User: The target is the alpha subunit of N,N-dimethylformamidase from Alphaproteobacteria.

Target sequence: MTDPDIISEDADIHVRANFDRFTRAYLLSVLSDALIEEHRLKPEGHHSEPLTRLLNWCQTRPLDEQYAVLAGTDGRFRVVRLSGKRRVPPAPVGTESYATVREARHAAFLNHIKDLTGK

Starting binder: GSGLSEEEIRELLRRAAAVYKSSDDDEEILRVILDVLQKIGIKYGVEMTENDAEKFFVVLAYSYEPLPKMPEEQKIDAFIIFILQMVDWYQSQ

Co-folded model of the target and the binder:
């Protein structure tokens, strides 16, 4: 008899690791300049199936592998990486700031792409 | 009745920020954050989760750890902008 909590958690970890590996392989196979340009032109709303899956992957990363857009006092927007820890503030990603949320959102997406591809 | 007004959203966020600043109980803070996000989520037809509350918990730290120079209402503006990005993701699914 398996302990439901322990075996469930352990089996879930293995299933998630295998699913993530296959998802990464798919995303790498469809990643293209055209897909990146689709996001640049319209980061919000509905997207093509491959971009939808890529964005879902980005949004389901562990909390310390996620990026966010935060407004600054100067009316500009910056990309930060979440710490994944309560009370620990997110860290700035680079020194760039952006005039619009859309530009910053695309920049955040590009940081996920760097993580996906290894650079 | 009617959906939440912008001022009601801002008041909910001010209450969450106040609890964040005054409480040493992270689970209490998380419950307040989740409640606020869920009320805002109802306005936009989305169901916010504990994972969203964990994200927002980290974002609150950006405004209050260490002591930030940003005026309080600008912090609230930033929280709204962050929450609306979460809403957009749910609505784009």
């Amino acid at each position: 008899m398996t302990d439901p909590d322990i075996i469930s958690e352990d089996a879930d970890i293995h299933v998630r690791a295998n699913f993530d590996r296959f998802t990464r392989a798919y995303l790498l196979s469809v990643l293209s300049d055209a897909l990146i340009e689709e996001h640049r032109l319209k980061p919000e709303g509905h997207h093509s199936e491959p971009l939808t899956r890529l964005l879902n992957w980005c949004q389901t990363r562990p909390l310390d592998e996620q990026y966010a857009v935060l407004a600054g006092t100067d009316g500009r927007f910056r990309v930060v990486r979440l710490s994944g820890k309560r009370r620990v503030p997110p860290a700035p990603v680079g020194t760039e700031s952006y005039a619009t949320v859309r530009e910053a959102r695309h920049a955040a997406f590009l940081n996920h792409i760097k993580d996906l591809t290894g650079k | 009745g009617s959906g939440l007004s912008e001022e009601e959203i801002r008041e909910l966020l001010r209450r969450a920020a106040a609890v964040y600043k005054s409480s040493d109980d992270d689970e209490e803070i998380l419950r307040v954050i989740l409640d606020v996000l869920q009320k805002i989520g109802i306005k936009y037809g989305v169901e916010m989760t504990e994972n969203d509350a964990e994200k927002f918990f980290v974002v609150l730290a950006y405004s209050y750890e260490p002591l930030p120079k940003m005026p309080e209402e600008q912090k609230i503006d930033a929280f709204i902008i962050f929450i609306l990005q979460m809403v957009d993701w749910y609505q784009s699914q």

All structures and changes in binding here are predictions, not measurements.

What happens when the binder's Asp26 is swapped to Gln?

Reply: Asp26 to Gln is predicted to bind much more weakly. Asp26, in helix 2, rests against the target's Arg86 and forms a salt bridge with its Arg87. The mutant cannot be placed reliably on the target, so its contacts are unknown, but losing a negative charge beside two arginines is a likely cause. The starting binder remains the template.

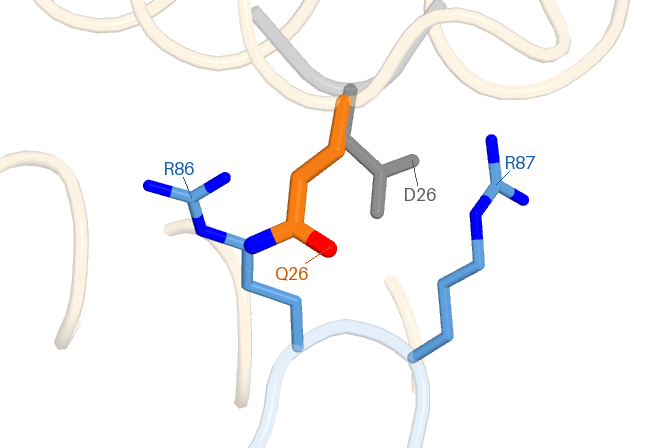
Asp26 to Gln, overlaid on the template's pose, with the old side chain in gray, the new one in orange and the target's Arg86 and Arg87 in blue. Only one of the repeated predictions is pictured each time, with dashes for its possible hydrogen bonds; a bond that most other predictions lack is treated as absent in the text.

User: What about Phe82 to Asn together with Asp88 to Leu?

Reply: This pair of helix 4 swaps is expected to reduce affinity. Phe82 lies against the target's Ala68, whereas Asn82 meets its Leu70 and hydrogen bonds to the backbone of its Ala71. Leu88 gives up all of the aspartate's contacts with the target: packing against Glu44, a hydrogen bond to the Gly45 backbone and a salt bridge with Arg105. Either swap could be responsible, and neither is kept.

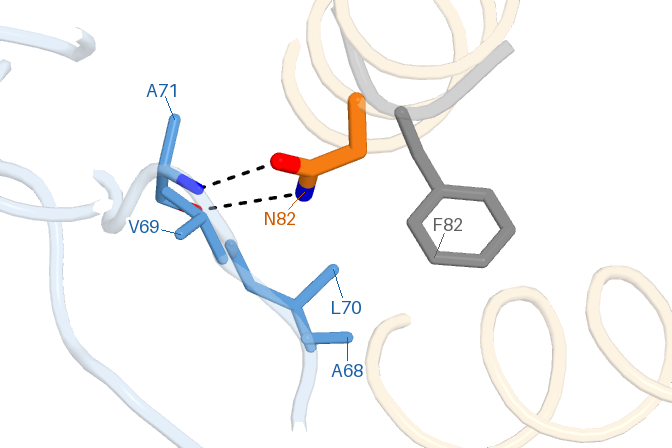
Phe82 to Asn beside target residues Ala68 through Ala71.

User: How does Val58 to Gln fare?

Reply: The mutant is predicted to bind much more tightly, and it becomes the template. Val58, in helix 3, touches the target's Leu82 and Pro90. Gln58 keeps the Pro90 contact and engages more of that target loop, hydrogen bonding to the Ser83 side chain and the Ser83 and Gly84 backbone while lying against Gly84 and Lys85. Its longer reach probably helps. Elsewhere, the binder's Ile81 gains contact with the target's Phe77.

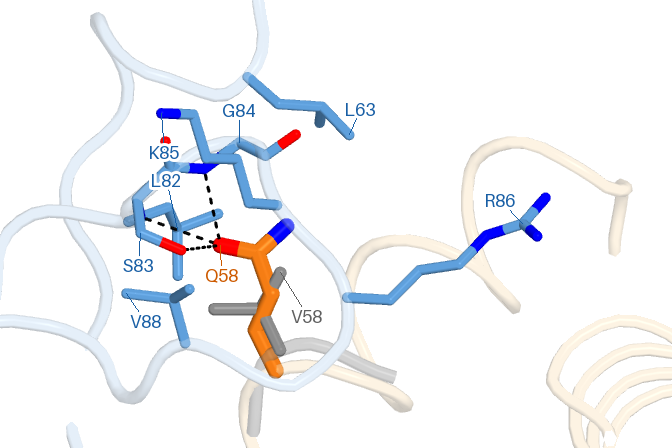
Val58 to Gln with target residues including Leu82, Ser83, Gly84 and Lys85.

User: And Ile42 to Gly?

Reply: Predicted binding is about the same. Neither residue makes a lasting contact with the target from this spot in helix 2, which may explain the tolerance. The template keeps Ile42.

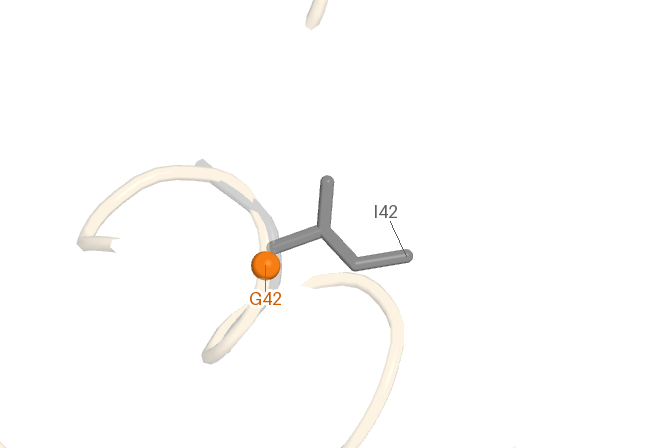
Ile42 to Gly, with no target residue near enough to be drawn.

User: What does Gln85 to Phe do?

Reply: It is expected to reduce affinity, so Gln85 stays. From helix 4, the glutamine hydrogen bonds to the backbone of the target's Val69 and touches its Val101. Phenylalanine sits against both and the target's Arg105, but its ring cannot supply that hydrogen bond, and the added packing apparently fails to compensate. The binder's Ile81 also loses contact with the target's Phe77.

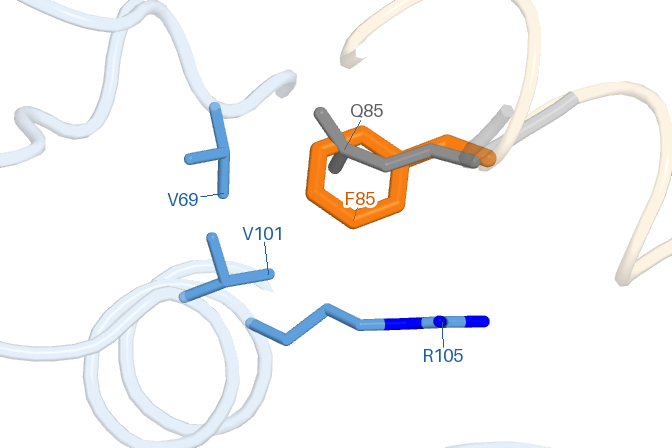
Gln85 to Phe among the target's Val69, Val101 and Arg105.

User: Suppose Ala61 to Leu is combined with Tyr62 to Met?

Reply: That mutant is predicted to bind far more weakly and is set aside. Both helix 3 positions keep their target partners: Arg87 and Pro89 for position 61, Leu70 and Pro90 for position 62. Nearby, the binder's Gln58 trades its hydrogen bond to the target's Gly84 backbone for one to the Lys85 backbone. Extra bulk at 61 or the missing ring at 62 might disturb the fit, but their effects cannot be separated.

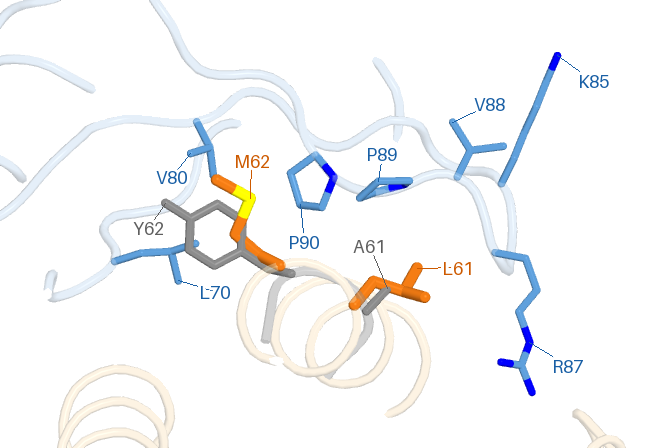
Ala61 to Leu and Tyr62 to Met near the target's Leu70, Arg87, Pro89 and Pro90.

User: What about Ala61 to Val with Gln91 to Asn?

Reply: A large drop in affinity is expected, and the template is unchanged. Ala61 nestles against the target's Arg87 and Pro89, while Gln91, in helix 4, only grazes its His46. No dependable bound structure emerges for the mutant. Both mutants that enlarge Ala61 fare badly, suggesting limited room there, though each carries a second swap.

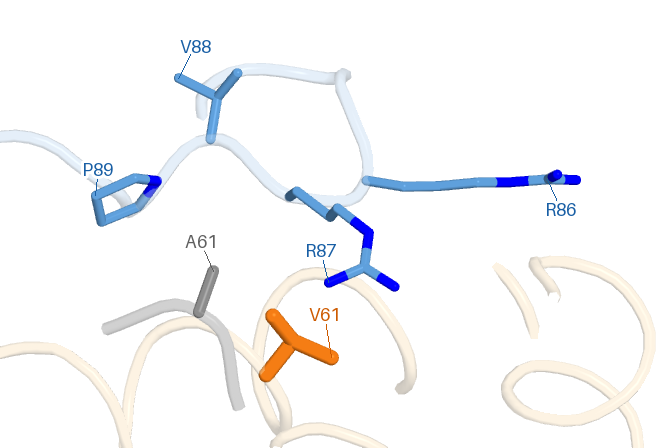
Ala61 to Val, overlaid on the template's pose, beside target residues Arg86 through Pro89.

User: How does Gln58 to Glu compare?

Reply: It is predicted to bind about as tightly as the template. Glutamate has similar reach and also hydrogen bonds to the target's Ser83 and Gly84, although its packing shifts from Gly84, Lys85 and Pro90 to Leu82 and Ser83. The charge brings no evident benefit, and Gln58 stays.

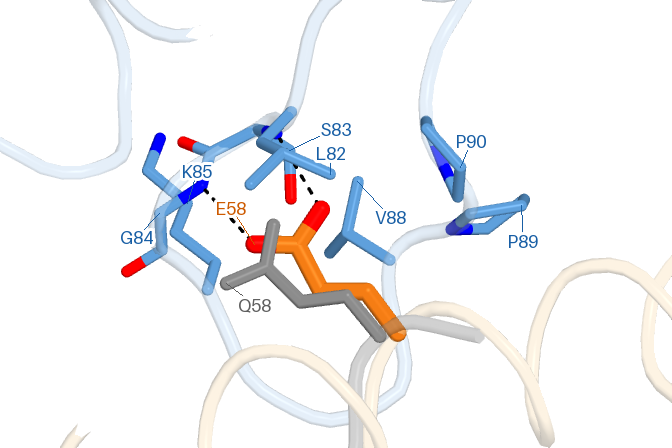
Gln58 to Glu with the target's Leu82, Ser83, Gly84, Lys85 and Pro90.

User: And Lys55 to Arg plus Glu65 to Trp?

Reply: Together they are expected to reduce affinity sharply, so neither is adopted. In helix 3, Lys55 hydrogen bonds to the target's Gln59 and Gln66 and touches its Leu63. Glu65 forms a salt bridge with the target's Arg87 and touches its Pro89. The mutant's placement is too uncertain to read contacts from. Tryptophan cannot make that salt bridge, and arginine may fit the lysine's site poorly, but neither is tested alone.

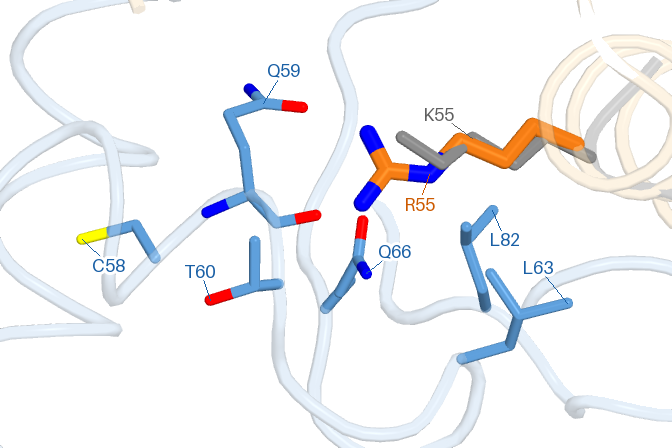
Lys55 to Arg, overlaid on the template's pose, near the target's Gln59, Leu63 and Gln66.

User: What is the effect of Asp88 to Tyr?

Reply: The mutant is predicted to bind more weakly. Tyrosine merely brushes the target's Glu44, losing the aspartate's hydrogen bond to Gly45 and salt bridge with Arg105. The binder's Gln85 picks up a hydrogen bond to that arginine, apparently without making up the loss. This single swap suggests that a short acidic side chain suits the site, and Asp88 is retained.

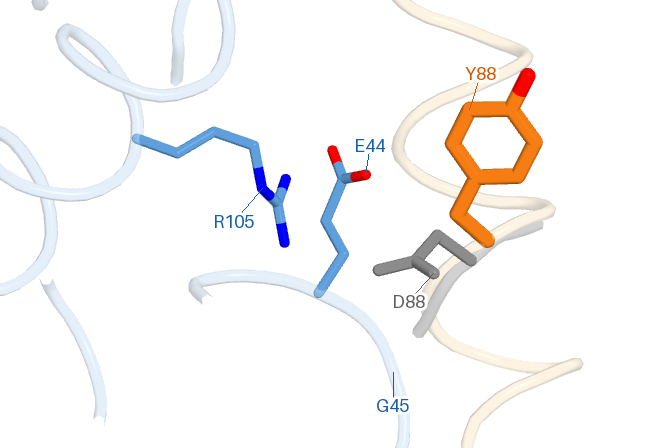
Asp88 to Tyr with the target's Glu44, Gly45 and Arg105.

User: What about Trp89 to Tyr?

Reply: Expected affinity is essentially unchanged. Trp89, in helix 4, lies against the target's Asn56 and Gln59. Tyrosine keeps both partners, hydrogen bonding to the first and resting on the second, so one aromatic ring seems able to stand in for another. The template keeps Trp89.

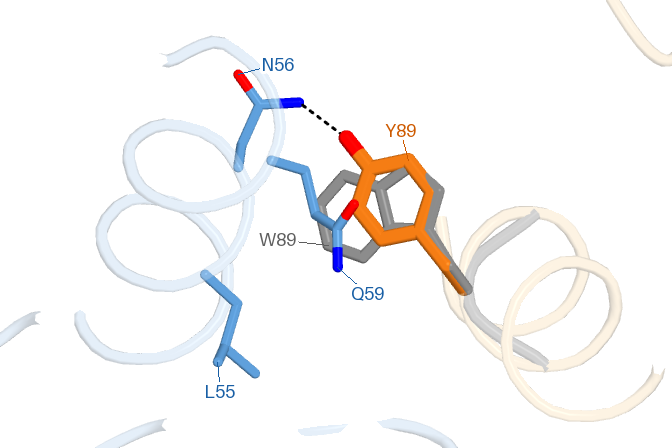
Trp89 to Tyr beside the target's Leu55, Asn56 and Gln59.

User: How does Ile29 to Arg fare?

Reply: It is predicted to bind much more weakly and is dropped. Ile29, in helix 2, has only a glancing contact with the target's Arg87, and the mutant yields no trustworthy bound arrangement. Repulsion between the two arginines is a plausible reason.

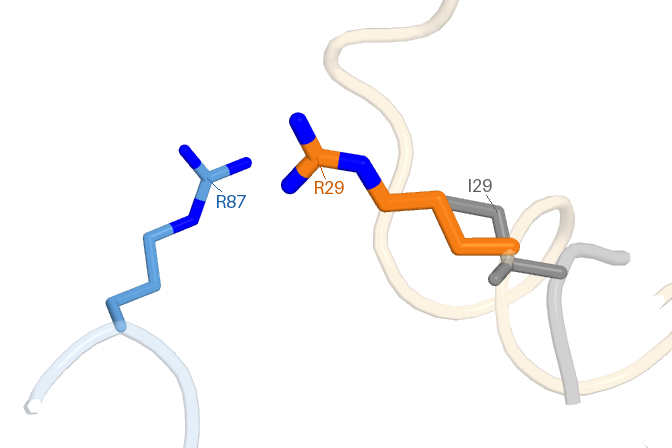
Ile29 to Arg near the target's Arg87.

User: And Trp89 to Asn?

Reply: This swap is expected to reduce affinity, so Trp89 stays. Asparagine touches and hydrogen bonds to the target's Gln59 but no longer reaches its Asn56. Since tyrosine is tolerated, the position seems to favor a broad ring that spans both residues.

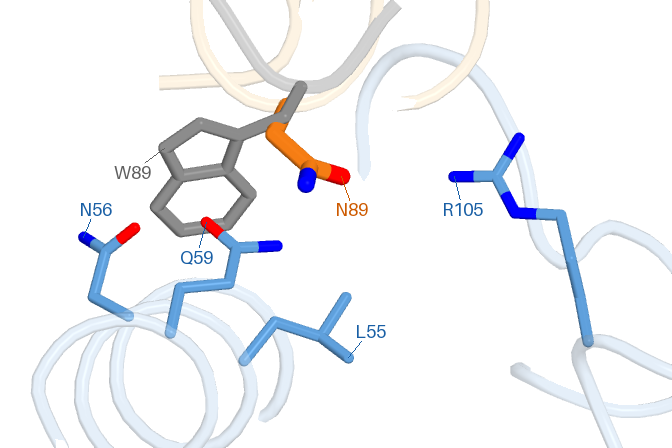
Trp89 to Asn with the target's Leu55, Asn56, Gln59 and Arg105.

User: What does Pro66 to Ala do?

Reply: Much weaker binding is predicted, and the template stands. Pro66, in helix 3, skims the target's Pro89, while alanine has no persistent contact. The binder's Lys55 also loses its hydrogen bond to the target's Gln66, and Gln58 rearranges its contacts along the target loop. The small local change does not explain so large an effect, which may be indirect.

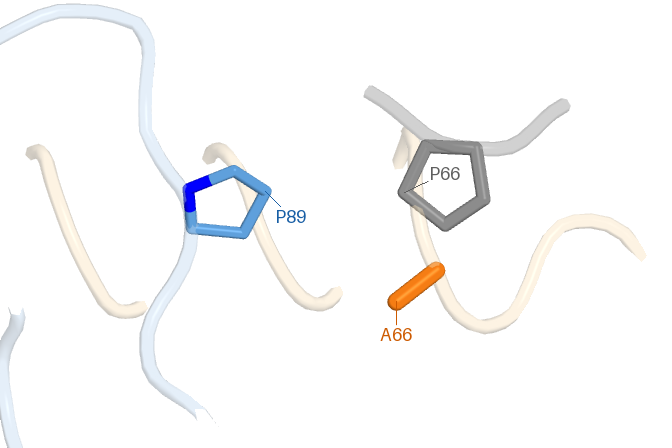
Pro66 to Ala beside the target's Pro89.

User: What about Ile29 to Val with Tyr90 to His?

Reply: The pair is expected to enhance affinity, and both swaps enter the template. Val29 grazes the target's Arg87 just as isoleucine does, and position 90, in helix 4, holds no stable contact before or after. However, the binder's Tyr20 now lies against that arginine and hydrogen bonds to it through its own backbone. That may account for the gain, though neither swap can be credited alone.

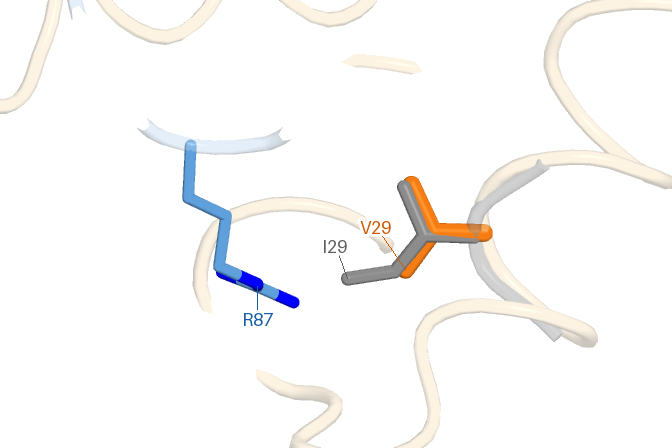
Ile29 to Val near the target's Arg87.

User: How does Pro66 to Lys compare?

Reply: The mutant is predicted to bind more tightly and becomes the template. Pro66 has no consistent target contact in this background, whereas Lys66 rests against the target's Pro89. The binder's Tyr62 also gains contact with Pro89, and its Glu54 with the target's Arg86. Given the alanine result, the benefit probably comes from lysine's long side chain more than from removing proline.

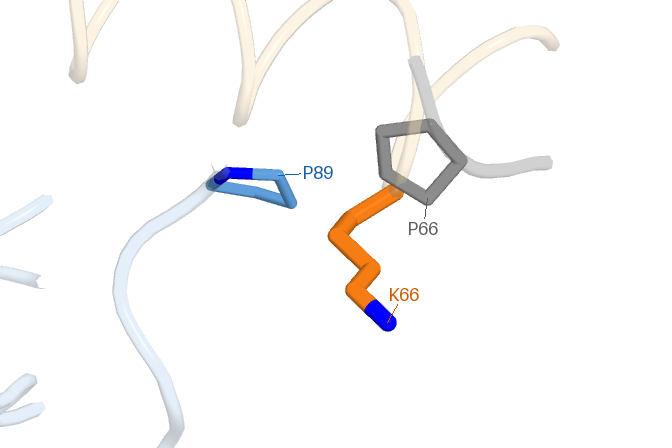
Pro66 to Lys beside the target's Pro89.

User: And Gln58 to Ile?

Reply: Little change in affinity is expected, so Gln58 stays. Isoleucine loses the hydrogen bonds but still lies against the target's Gly84, Lys85 and Pro90, and adds Leu82. Those bonds therefore seem dispensable here. What glutamine, glutamate and isoleucine share, and valine lacks, is contact with the target's stretch from Ser83 to Lys85.

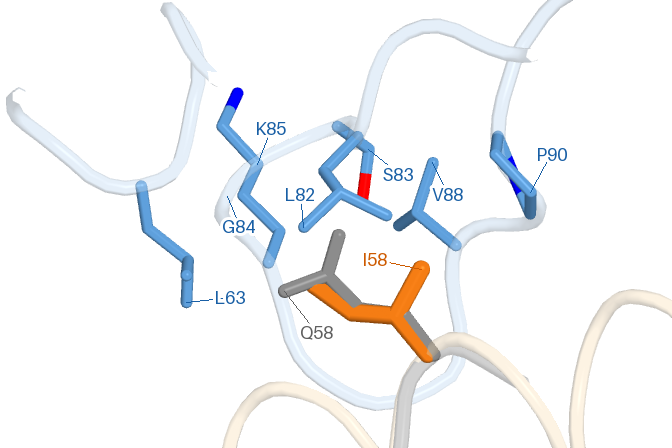
Gln58 to Ile with target residues including Leu82, Gly84, Lys85 and Pro90.

User: What does Gln58 to Glu do on this template?

Reply: Predicted binding again holds level, and the swap is not kept. Glutamate preserves the hydrogen bonds to the target's Ser83 and Gly84 and the Pro90 contact, while its other packing moves to Leu82 and Ser83.

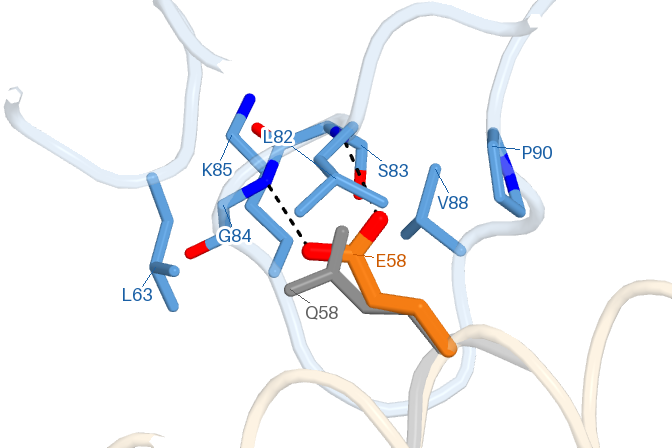
Gln58 to Glu near the target's Leu82, Ser83, Gly84 and Pro90.

User: Which design is best overall, and what does this target want from a binder?

Reply: The best carries Ile29 to Val, Val58 to Gln, Pro66 to Lys and Tyr90 to His. It is predicted to bind far more tightly than the start, with a confidently modelled interface.

Its sequence: GSGLSEEEIRELLRRAAAVYKSSDDDEEVLRVILDVLQKIGIKYGVEMTENDAEKFFQVLAYSYEKLPKMPEEQKIDAFIIFILQMVDWHQSQ

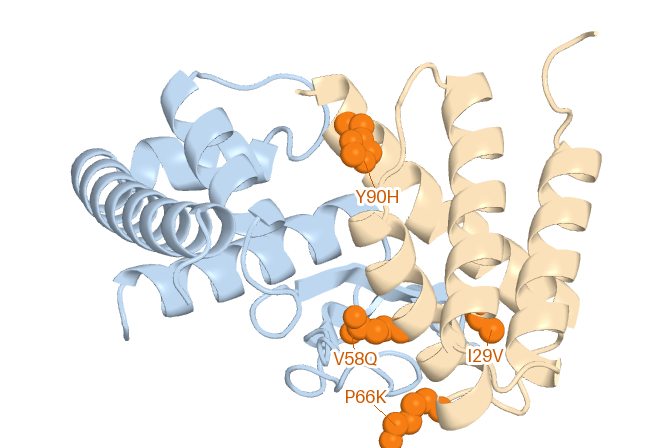
The whole complex, with the target in pale blue, the binder in pale orange and side chains that differ from the start as orange spheres.

The predictions favor a binder that closely follows the target's loop from Leu82 to Pro90. Acidic side chains at binder positions 26, 27 and 54 pair with the target's Arg86 and Arg87, while the binder's Tyr20 and Phe57 add packing there. Position 58 needs enough reach to meet the loop, whether as Gln, Glu or Ile. Around the target's two prolines, the favored binder has a long Lys66, a small Ala61 and an aromatic Tyr62, though the last two are tested only in double swaps.

Along the binder's helix 4, the predictions favor a hydrogen-bonding Gln85 for the target's Val69 backbone, an acidic Asp88 for its Arg105, and an aromatic ring at 89 for its Gln59. They argue against removing the charge at binder position 26 or 88, placing arginine at 29, using alanine at 66 or a small side chain at 89 and, less certainly, adding bulk at 61.